Our starting design was a nanobody directed at a proteinase inhibitor I42 chagasin domain-containing protein from Pseudonocardiaceae.

Here is the target sequence, which may be just one domain of that protein: MALVHLSAADADGPTELHRGDTVELRLPESPTTGYRWRWRLPVTLRMLADEHVDAAMTGLDAPGSAGERRLAFDVTAAGLHELRAELARPWEGEAREALTFVLHAL

And here is the starting nanobody: QLQLVESGGGLVQPGGSLRLSCEASGFTFSDSNWYWYRQAPGKQRELVAFINSRLETVYADSVKGRFTISRDNAKNTVYLQMNSLRPEDTAIYYCAKKQREDGISLEYWGKGTPVTVSS

Co-folded model of the target and the binder:
Amino acid sequence: MALVHLSAADADGPTELHRGDTVELRLPESPTTGYRWRWRLPVTLRMLADEHVDAAMTGLDAPGSAGERRLAFDVTAAGLHELRAELARPWEGEAREALTFVLHAL
Amino acid sequence: QLQLVESGGGLVQPGGSLRLSCEASGFTFSDSNWYWYRQAPGKQRELVAFINSRLETVYADSVKGRFTISRDNAKNTVYLQMNSLRPEDTAIYYCAKKQREDGISLEYWGKGTPVTVSS
Repeated sequence: MALVHLSAADADGPTELHRGDTVELRLPESPTTGYRWRWRLPVTLRMLADEHVDAAMTGLDAPGSAGERRLAFDVTAAGLHELRAELARPWEGEAREALTFVLHAL
Repeated sequence: QLQLVESGGGLVQPGGSLRLSCEASGFTFSDSNWYWYRQAPGKQRELVAFINSRLETVYADSVKGRFTISRDNAKNTVYLQMNSLRPEDTAIYYCAKKQREDGISLEYWGKGTPVTVSS
């Protein structure tokens, strides 16, 4: 079992990993704008944590940082998994930004 | 405006082959990802094959070893070579092209090309 760290750059894919690995995805998020990440996870990606982490609490704070959205999940099955992340305001239907992560679990 | 047009679908017997093409018309960016999806009647759409701008590929386990995705950037075209076709491969096949430019996500879908694998 390994911990795999992902960021927006990994949306170019693919990400190779193994069944039983844990993934931590961190994406920039500024809640004061109203924009929040929402996820579409297949059932084979079992969510462990989904939280916003303020810039001051990240330990990687830089001037002007707004914080991060942190999603952690277990990869419970081998095969090809697609994680969809959409940045949207909850009251709006269309996302401002969308990322697709292609995970290949061996 | 960018349009994706799939072709190459049809009726084929089990064990046969088909080559799907998806051509983008209009302006395209070479730094983009191409996807083939399929959707069988009554089922959710599933990702079948992926290729990025660095020619890295992945396949669904159900098609690995039988299907091959490739791209020709000069022709703005992605291909799906489907060999050893089985009745379970019967579906409408869709291509998609996804890219980011200046923080904006751009996502394009074809209308689909039907593939029927039947005796």

Residues are numbered sequentially along each chain, not by an antibody scheme. All the structures and binding changes you'll meet were computed, and none was confirmed by measurement.

The nanobody sat against the target's strands and a neighboring loop. Its CDR2 covered target Asp12, Gly13 and Pro14. In the middle, CDR1's Tyr35 rested on target Thr100, framework Tyr37 hydrogen-bonded to target Glu82, and framework Leu47 lay against target Leu80 and Val102. CDR3 met a charged patch formed by target Glu82, Arg84 and Glu97.

## E56R

Let's begin in CDR2, where E56R reversed the charge of a glutamate lying against target Pro14. Predicted binding was greatly reduced relative to the starting design. The variant could not be placed reliably on the target, so we can only guess that arginine's length or charge suited this spot poorly.

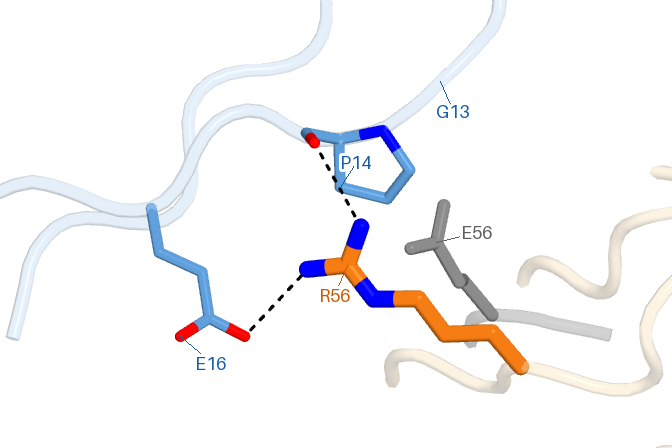
E56R is shown near target Gly13, Pro14 and Glu16, with the old side chain in gray, the new one in orange and the target's residues in blue. Each close-up shows one of several predicted models, with close polar atoms joined by dashes; the discussion ignores those that don't recur across predictions.

## K98F

In CDR3, Lys98 formed a salt bridge with target Glu82 and a hydrogen bond to target Thr100, while sitting near the like charge of target Arg84. Changing it with K98F was predicted to be very harmful. No dependable pose emerged, but a bulky, nonpolar ring may be hard to accommodate among such polar neighbors.

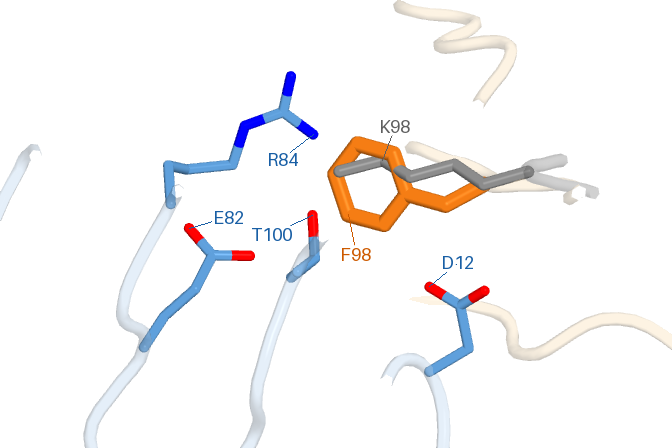
K98F is shown with target Asp12, Glu82, Arg84 and Thr100.

## F50T

F50T replaced the CDR2 phenylalanine that covered target Gly13, Pro14 and Val102. Predicted binding fell sharply, and the binding geometry became uncertain. A small, polar threonine probably could not cover the nonpolar surface that the ring had spanned.

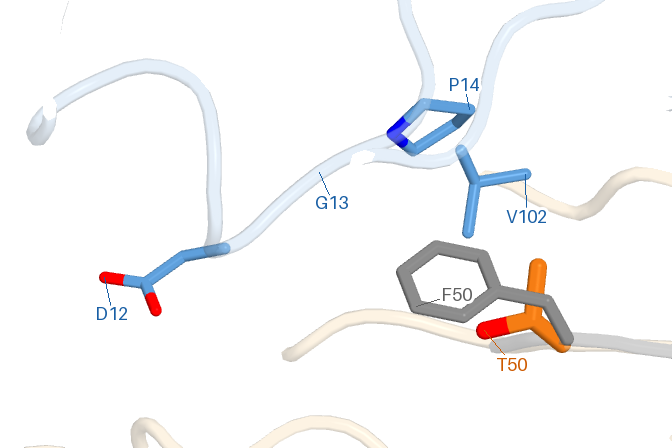
F50T appears beside target Asp12, Gly13, Pro14 and Val102.

## Y35N

In CDR1, Y35N put asparagine in place of the tyrosine resting on target Thr100. The mutation was predicted to be strongly harmful. We have no trustworthy new contacts to inspect, though asparagine may simply be too short to fill the space the ring occupied.

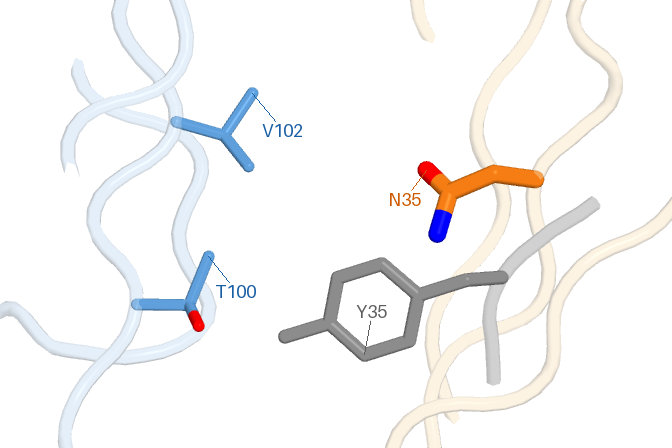
Y35N is shown with target Thr100 and Val102.

## K98R

K98R kept the positive charge of the lysine that paired with target Glu82 and hydrogen-bonded to target Thr100. Predicted binding was greatly reduced, with no convincing placement of the nanobody. Charge alone was evidently not enough. Arginine and phenylalanine both end in broad, flat groups, so limited room could explain both results.

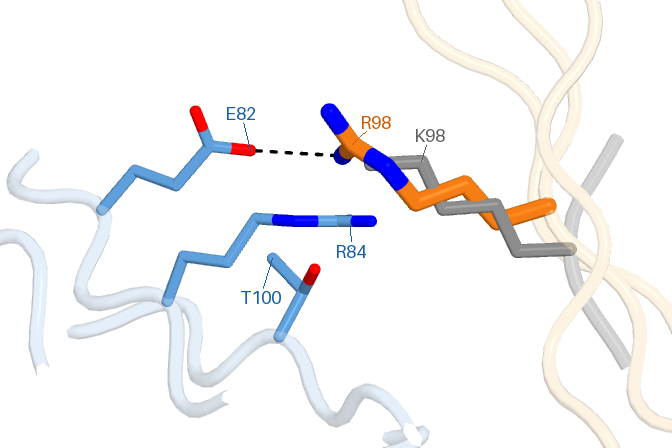
K98R is shown among target Glu82, Arg84 and Thr100.

## N52Q+Y59P

N52Q+Y59P changed two CDR2 residues. Asn52 hydrogen-bonded to the backbone of target Asp12 and Gly13, while Tyr59 only grazed target Leu80. Together the mutations were predicted to be very harmful, and the pose was unresolved. Glutamine's extra length might misalign the hydrogen bonds, or proline might distort the binder's backbone, but we cannot separate the two.

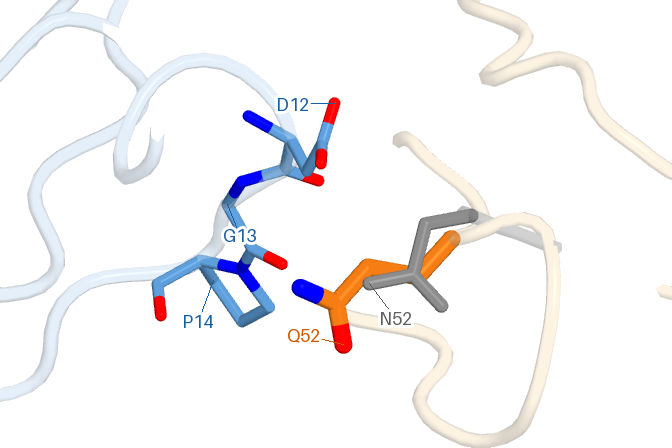
N52Q is shown near target Asp12, Gly13 and Pro14, with the variant laid onto the earlier design's pose.

## E56Y+E107D

E56Y+E107D altered the CDR2 glutamate beside target Pro14 and the CDR3 glutamate that formed a salt bridge with target Arg84. Predicted binding dropped steeply, leaving no reliable model of the complex. The shorter aspartate may have fallen short of its partner, although losing binder Glu56 could also account for the result.

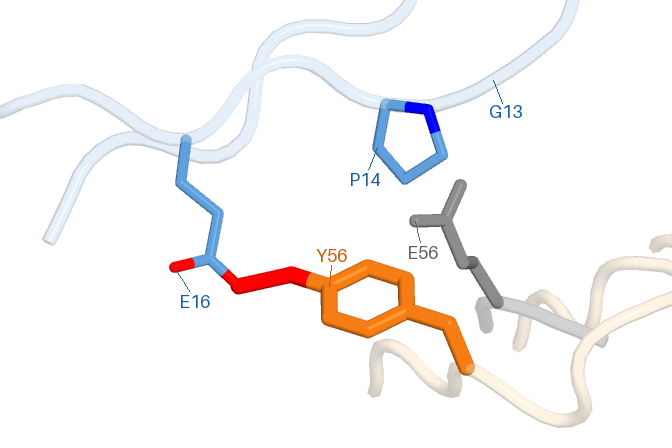
E56Y appears with target Gly13, Pro14 and Glu16.

## V58N

Binder Val58 nestled among target Pro14, Leu80 and His104, and V58N made it polar. This was predicted to be highly harmful. The new contacts could not be established, but burying an amide in a largely nonpolar patch would probably cost hydrogen bonds to water without replacing them.

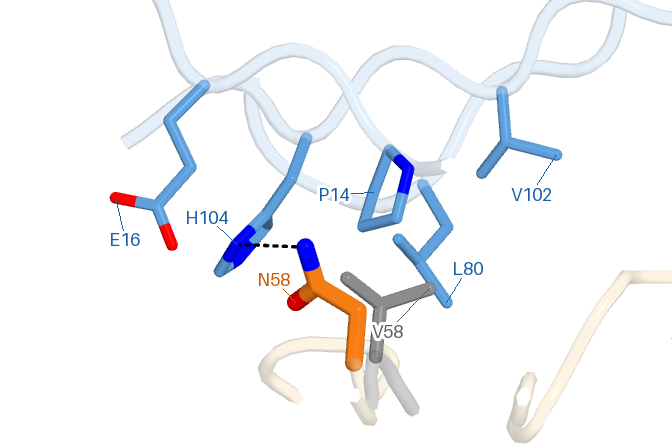
V58N is shown with target Pro14, Leu80, Val102 and His104.

## N52I+E56L

N52I+E56L put hydrophobic side chains where CDR2 had hydrogen-bonded to the backbone of target Asp12 and Gly13 and leaned on target Pro14. Predicted binding was much reduced, and no clear pose was found. Isoleucine's side chain cannot make asparagine's hydrogen bonds, which is one plausible cause, but either mutation could be responsible.

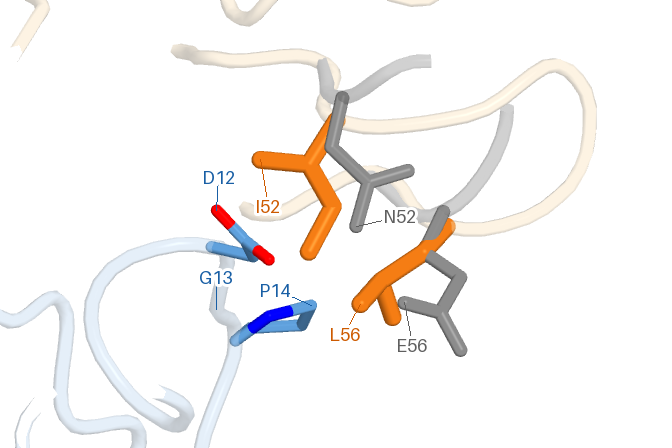
N52I+E56L is shown near target Asp12, Gly13 and Pro14, with the variant superimposed on the earlier design's pose.

## N33R+F50V

N33R+F50V enlarged a CDR1 asparagine that brushed target Ala11 and Asp12, and shrank the phenylalanine over target Gly13, Pro14 and Val102. The pair was predicted to be severely harmful, and its placement was uncertain. As with F50T, loss of the ring is a reasonable suspect, though the added arginine may also have mattered.

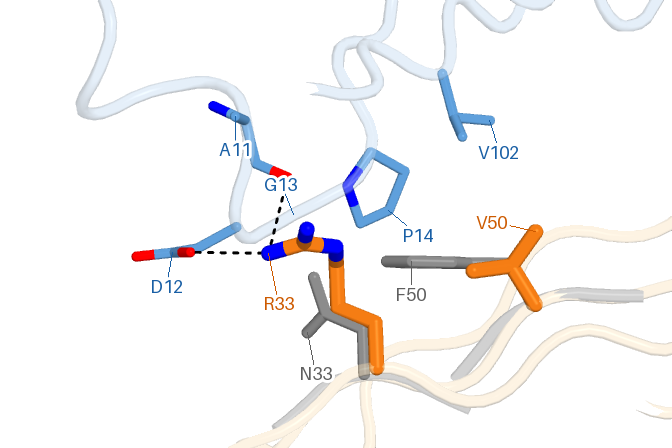
N33R+F50V appears with target Ala11, Asp12, Gly13, Pro14 and Val102.

## N33S+R54G

N33S+R54G trimmed the asparagine in light contact with target Ala11 and Asp12, and removed the CDR2 arginine that hydrogen-bonded to the backbone of target Gly13. Predicted binding was greatly reduced, so the starting design remained the best design so far. Without a credible pose, the cause is open. Glycine may have cost a hydrogen bond and loosened the loop, and the serine may have contributed.

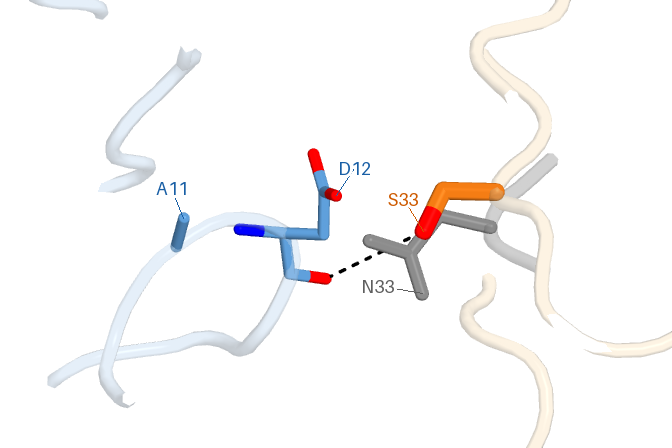
N33S is shown beside target Ala11 and Asp12.

## L106R

L106R changed a CDR3 leucine that had no consistent contact with the target. Predicted binding was improved, and this variant became the best design so far.

The new arginine hydrogen-bonded to the backbone of target Arg96. Nearby, binder Ile104 settled against target Glu97, and binder Ser105 traded its packing against target Ala98 for a hydrogen bond between their backbones. There were apparent costs too. The salt bridges from binder Lys98 to target Glu82 and from binder Arg100 to target Glu97 disappeared, and binder Arg45 came near the like charge of target Arg84. A better fit of CDR3 along the target's strand probably outweighed them.

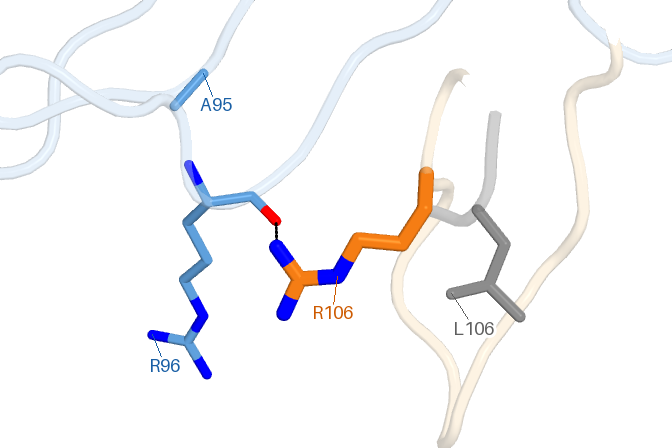
L106R is shown with target Ala95 and Arg96.

## K98Q+I104L

On top of L106R came K98Q+I104L. In that background, binder Lys98 hydrogen-bonded to target Thr100, and binder Ile104 lay against target Arg96 and Glu97. The pair was predicted to be helpful, and both mutations were carried forward.

Binder Gln98 hydrogen-bonded to the backbone of target Thr100, Leu104 kept the isoleucine's partners, and binder Ser105 gained contact with target Leu99. With the lysine's salt bridge already gone, a slim, neutral glutamine may have suited the neighborhood of target Arg84 better. Neither mutation was tried alone, however, so neither can take the credit.

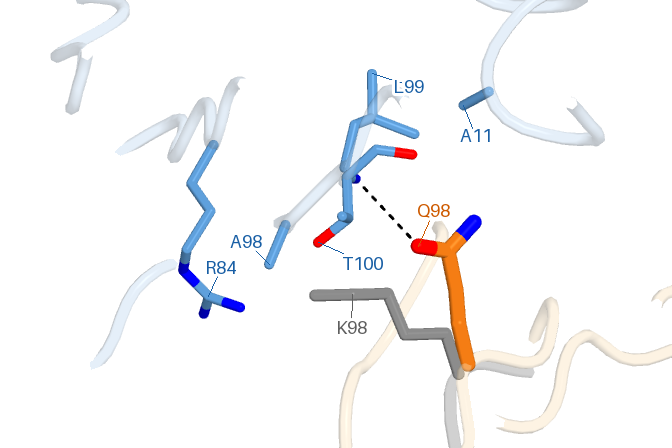
K98Q appears among target Arg84, Ala98, Leu99 and Thr100.

## S105N

S105N changed a CDR3 serine that touched target Glu97 and Leu99 and used its own backbone to hydrogen-bond with target Glu97 and Ala98. Predicted binding was improved, and the mutation joined the best design so far.

Asparagine kept those backbone bonds and the contact with target Leu99, and added a side-chain hydrogen bond to target Glu97. Its longer reach probably explains the gain, even though binder Gln98 lost its bond to the backbone of target Thr100.

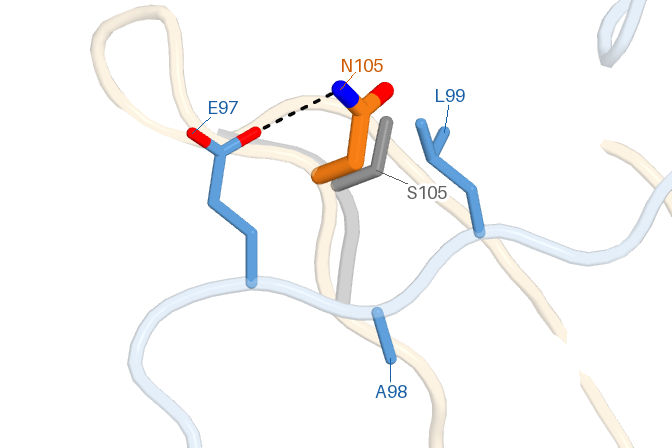
S105N is shown alongside target Glu97, Ala98 and Leu99.

## R100F

By now, binder Arg100 had no lasting contact with the target, and R100F replaced it with an aromatic residue. This was predicted to be harmful and was not kept. Phenylalanine found no steady partner either, so the contacts don't explain the loss. Perhaps this part of CDR3 favors a charged, flexible side chain.

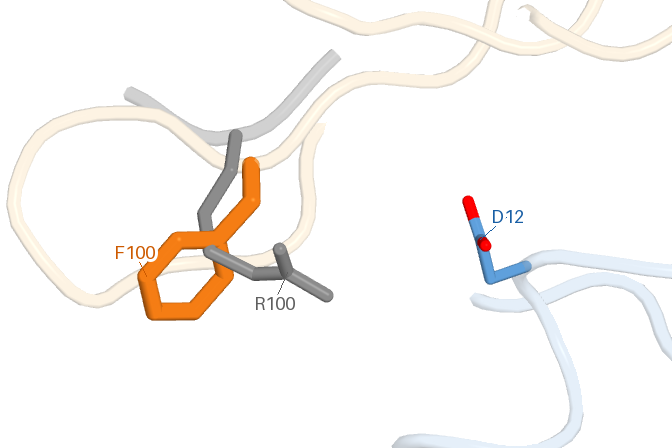
R100F is shown with target Asp12.

## L104Q+R106W

L104Q+R106W changed the leucine resting on target Arg96 and Glu97, along with the arginine bonded to the backbone of target Arg96. Predicted binding was greatly reduced against the best design so far, and both mutations were dropped.

Glutamine only skimmed the leucine's partners, while tryptophan lay against target Arg96 without the hydrogen bond. Binder Glu107 also lost contact with target Ala98. Binder Gln98 regained its bond to target Thr100, and binder Arg45 was no longer close to target Arg40 and Arg84, but that evidently did not compensate. A looser hold on the strand is the likely reason, with each mutation's share unknown.

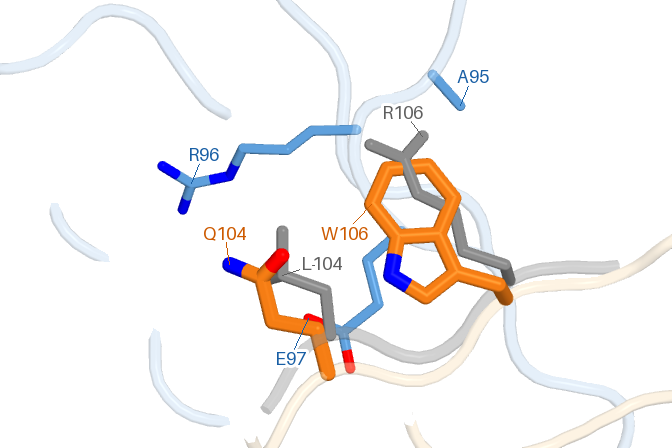
L104Q+R106W appears beside target Ala95, Arg96 and Glu97.

## R100K

R100K swapped one positive residue for another at a binder position with no regular target partner. Predicted binding was essentially unchanged, and the arginine was retained. Lysine also stayed clear of steady contact, although binder Gln98 picked up contacts with target Leu99 and the backbone of target Thr100. Taken with R100F, this suggests that charge or flexibility matters more here than exact shape.

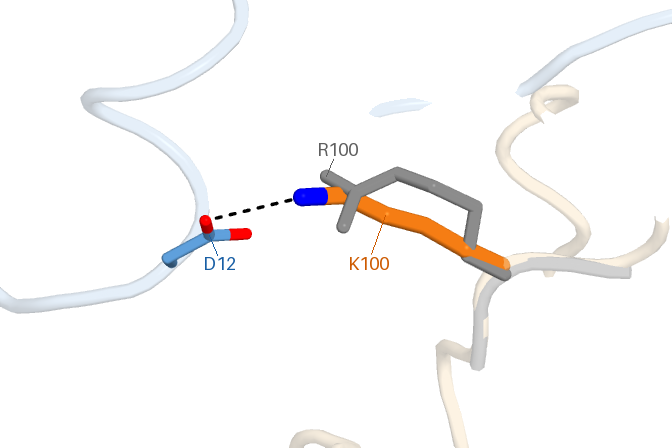
R100K is shown with target Asp12.

## L104T

L104T shortened the CDR3 side chain that lay across target Arg96 and Glu97. It was predicted to be harmful and was set aside. Threonine touched target Glu97 but lost target Arg96, and contacts gained by binder Gln98 and Asn105 did not make up the difference. As the glutamine variant also hinted, this position seems to need enough nonpolar bulk to cover the carbon-rich parts of both target residues.

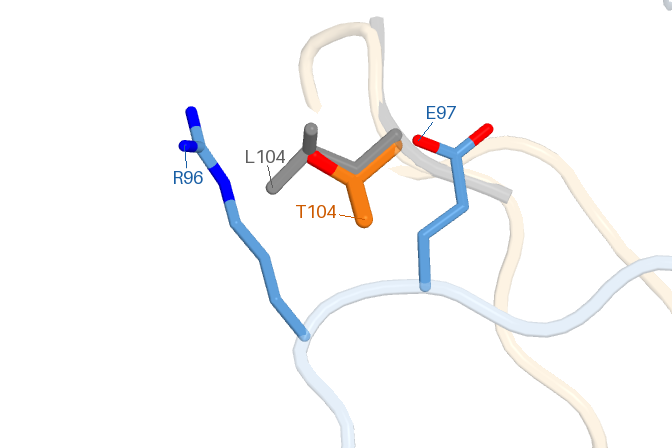
L104T is shown against target Arg96 and Glu97.

## The best design and what the target wants

The best design overall carried K98Q+I104L+S105N+L106R, all in CDR3. Its predicted binding was greatly improved over the start, and its interface was modelled with confidence.

Here is its sequence: QLQLVESGGGLVQPGGSLRLSCEASGFTFSDSNWYWYRQAPGKQRELVAFINSRLETVYADSVKGRFTISRDNAKNTVYLQMNSLRPEDTAIYYCAKQQREDGLNREYWGKGTPVTVSS

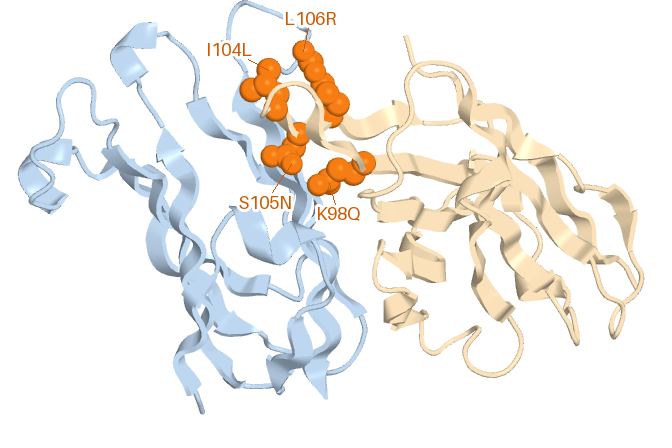
The whole final complex is shown with the target in pale blue, the binder in pale orange and the side chains that differ from the start as orange spheres.

So what do the predictions favor? First, they favor keeping the binder's central contacts: aromatic Tyr35 on target Thr100, and aromatic Phe50 and nonpolar Val58 on the patch around target Pro14 and Val102. Smaller or more polar replacements fared badly. Binder Asn52 and Glu56 also look worth preserving, although Asn52 was only changed alongside other residues. Framework Tyr37 and Leu47 held their contacts in the final design but were never varied.

Second, they favor a CDR3 that follows the target's strand from Arg96 to Thr100. On the binder, that meant a nonpolar leucine at 104, a hydrogen-bonding asparagine at 105 and an arginine at 106 reaching the target's backbone, with Glu107 still paired to target Arg84.

As for what to avoid, the predictions argue against bulky groups at binder position 98, phenylalanine at 100, where lysine was predicted to be harmless, and polar side chains at 104. They also caution against protecting every salt bridge, because here predicted binding improved as CDR3 gave up charge pairs and gained hydrogen bonds to the target's backbone.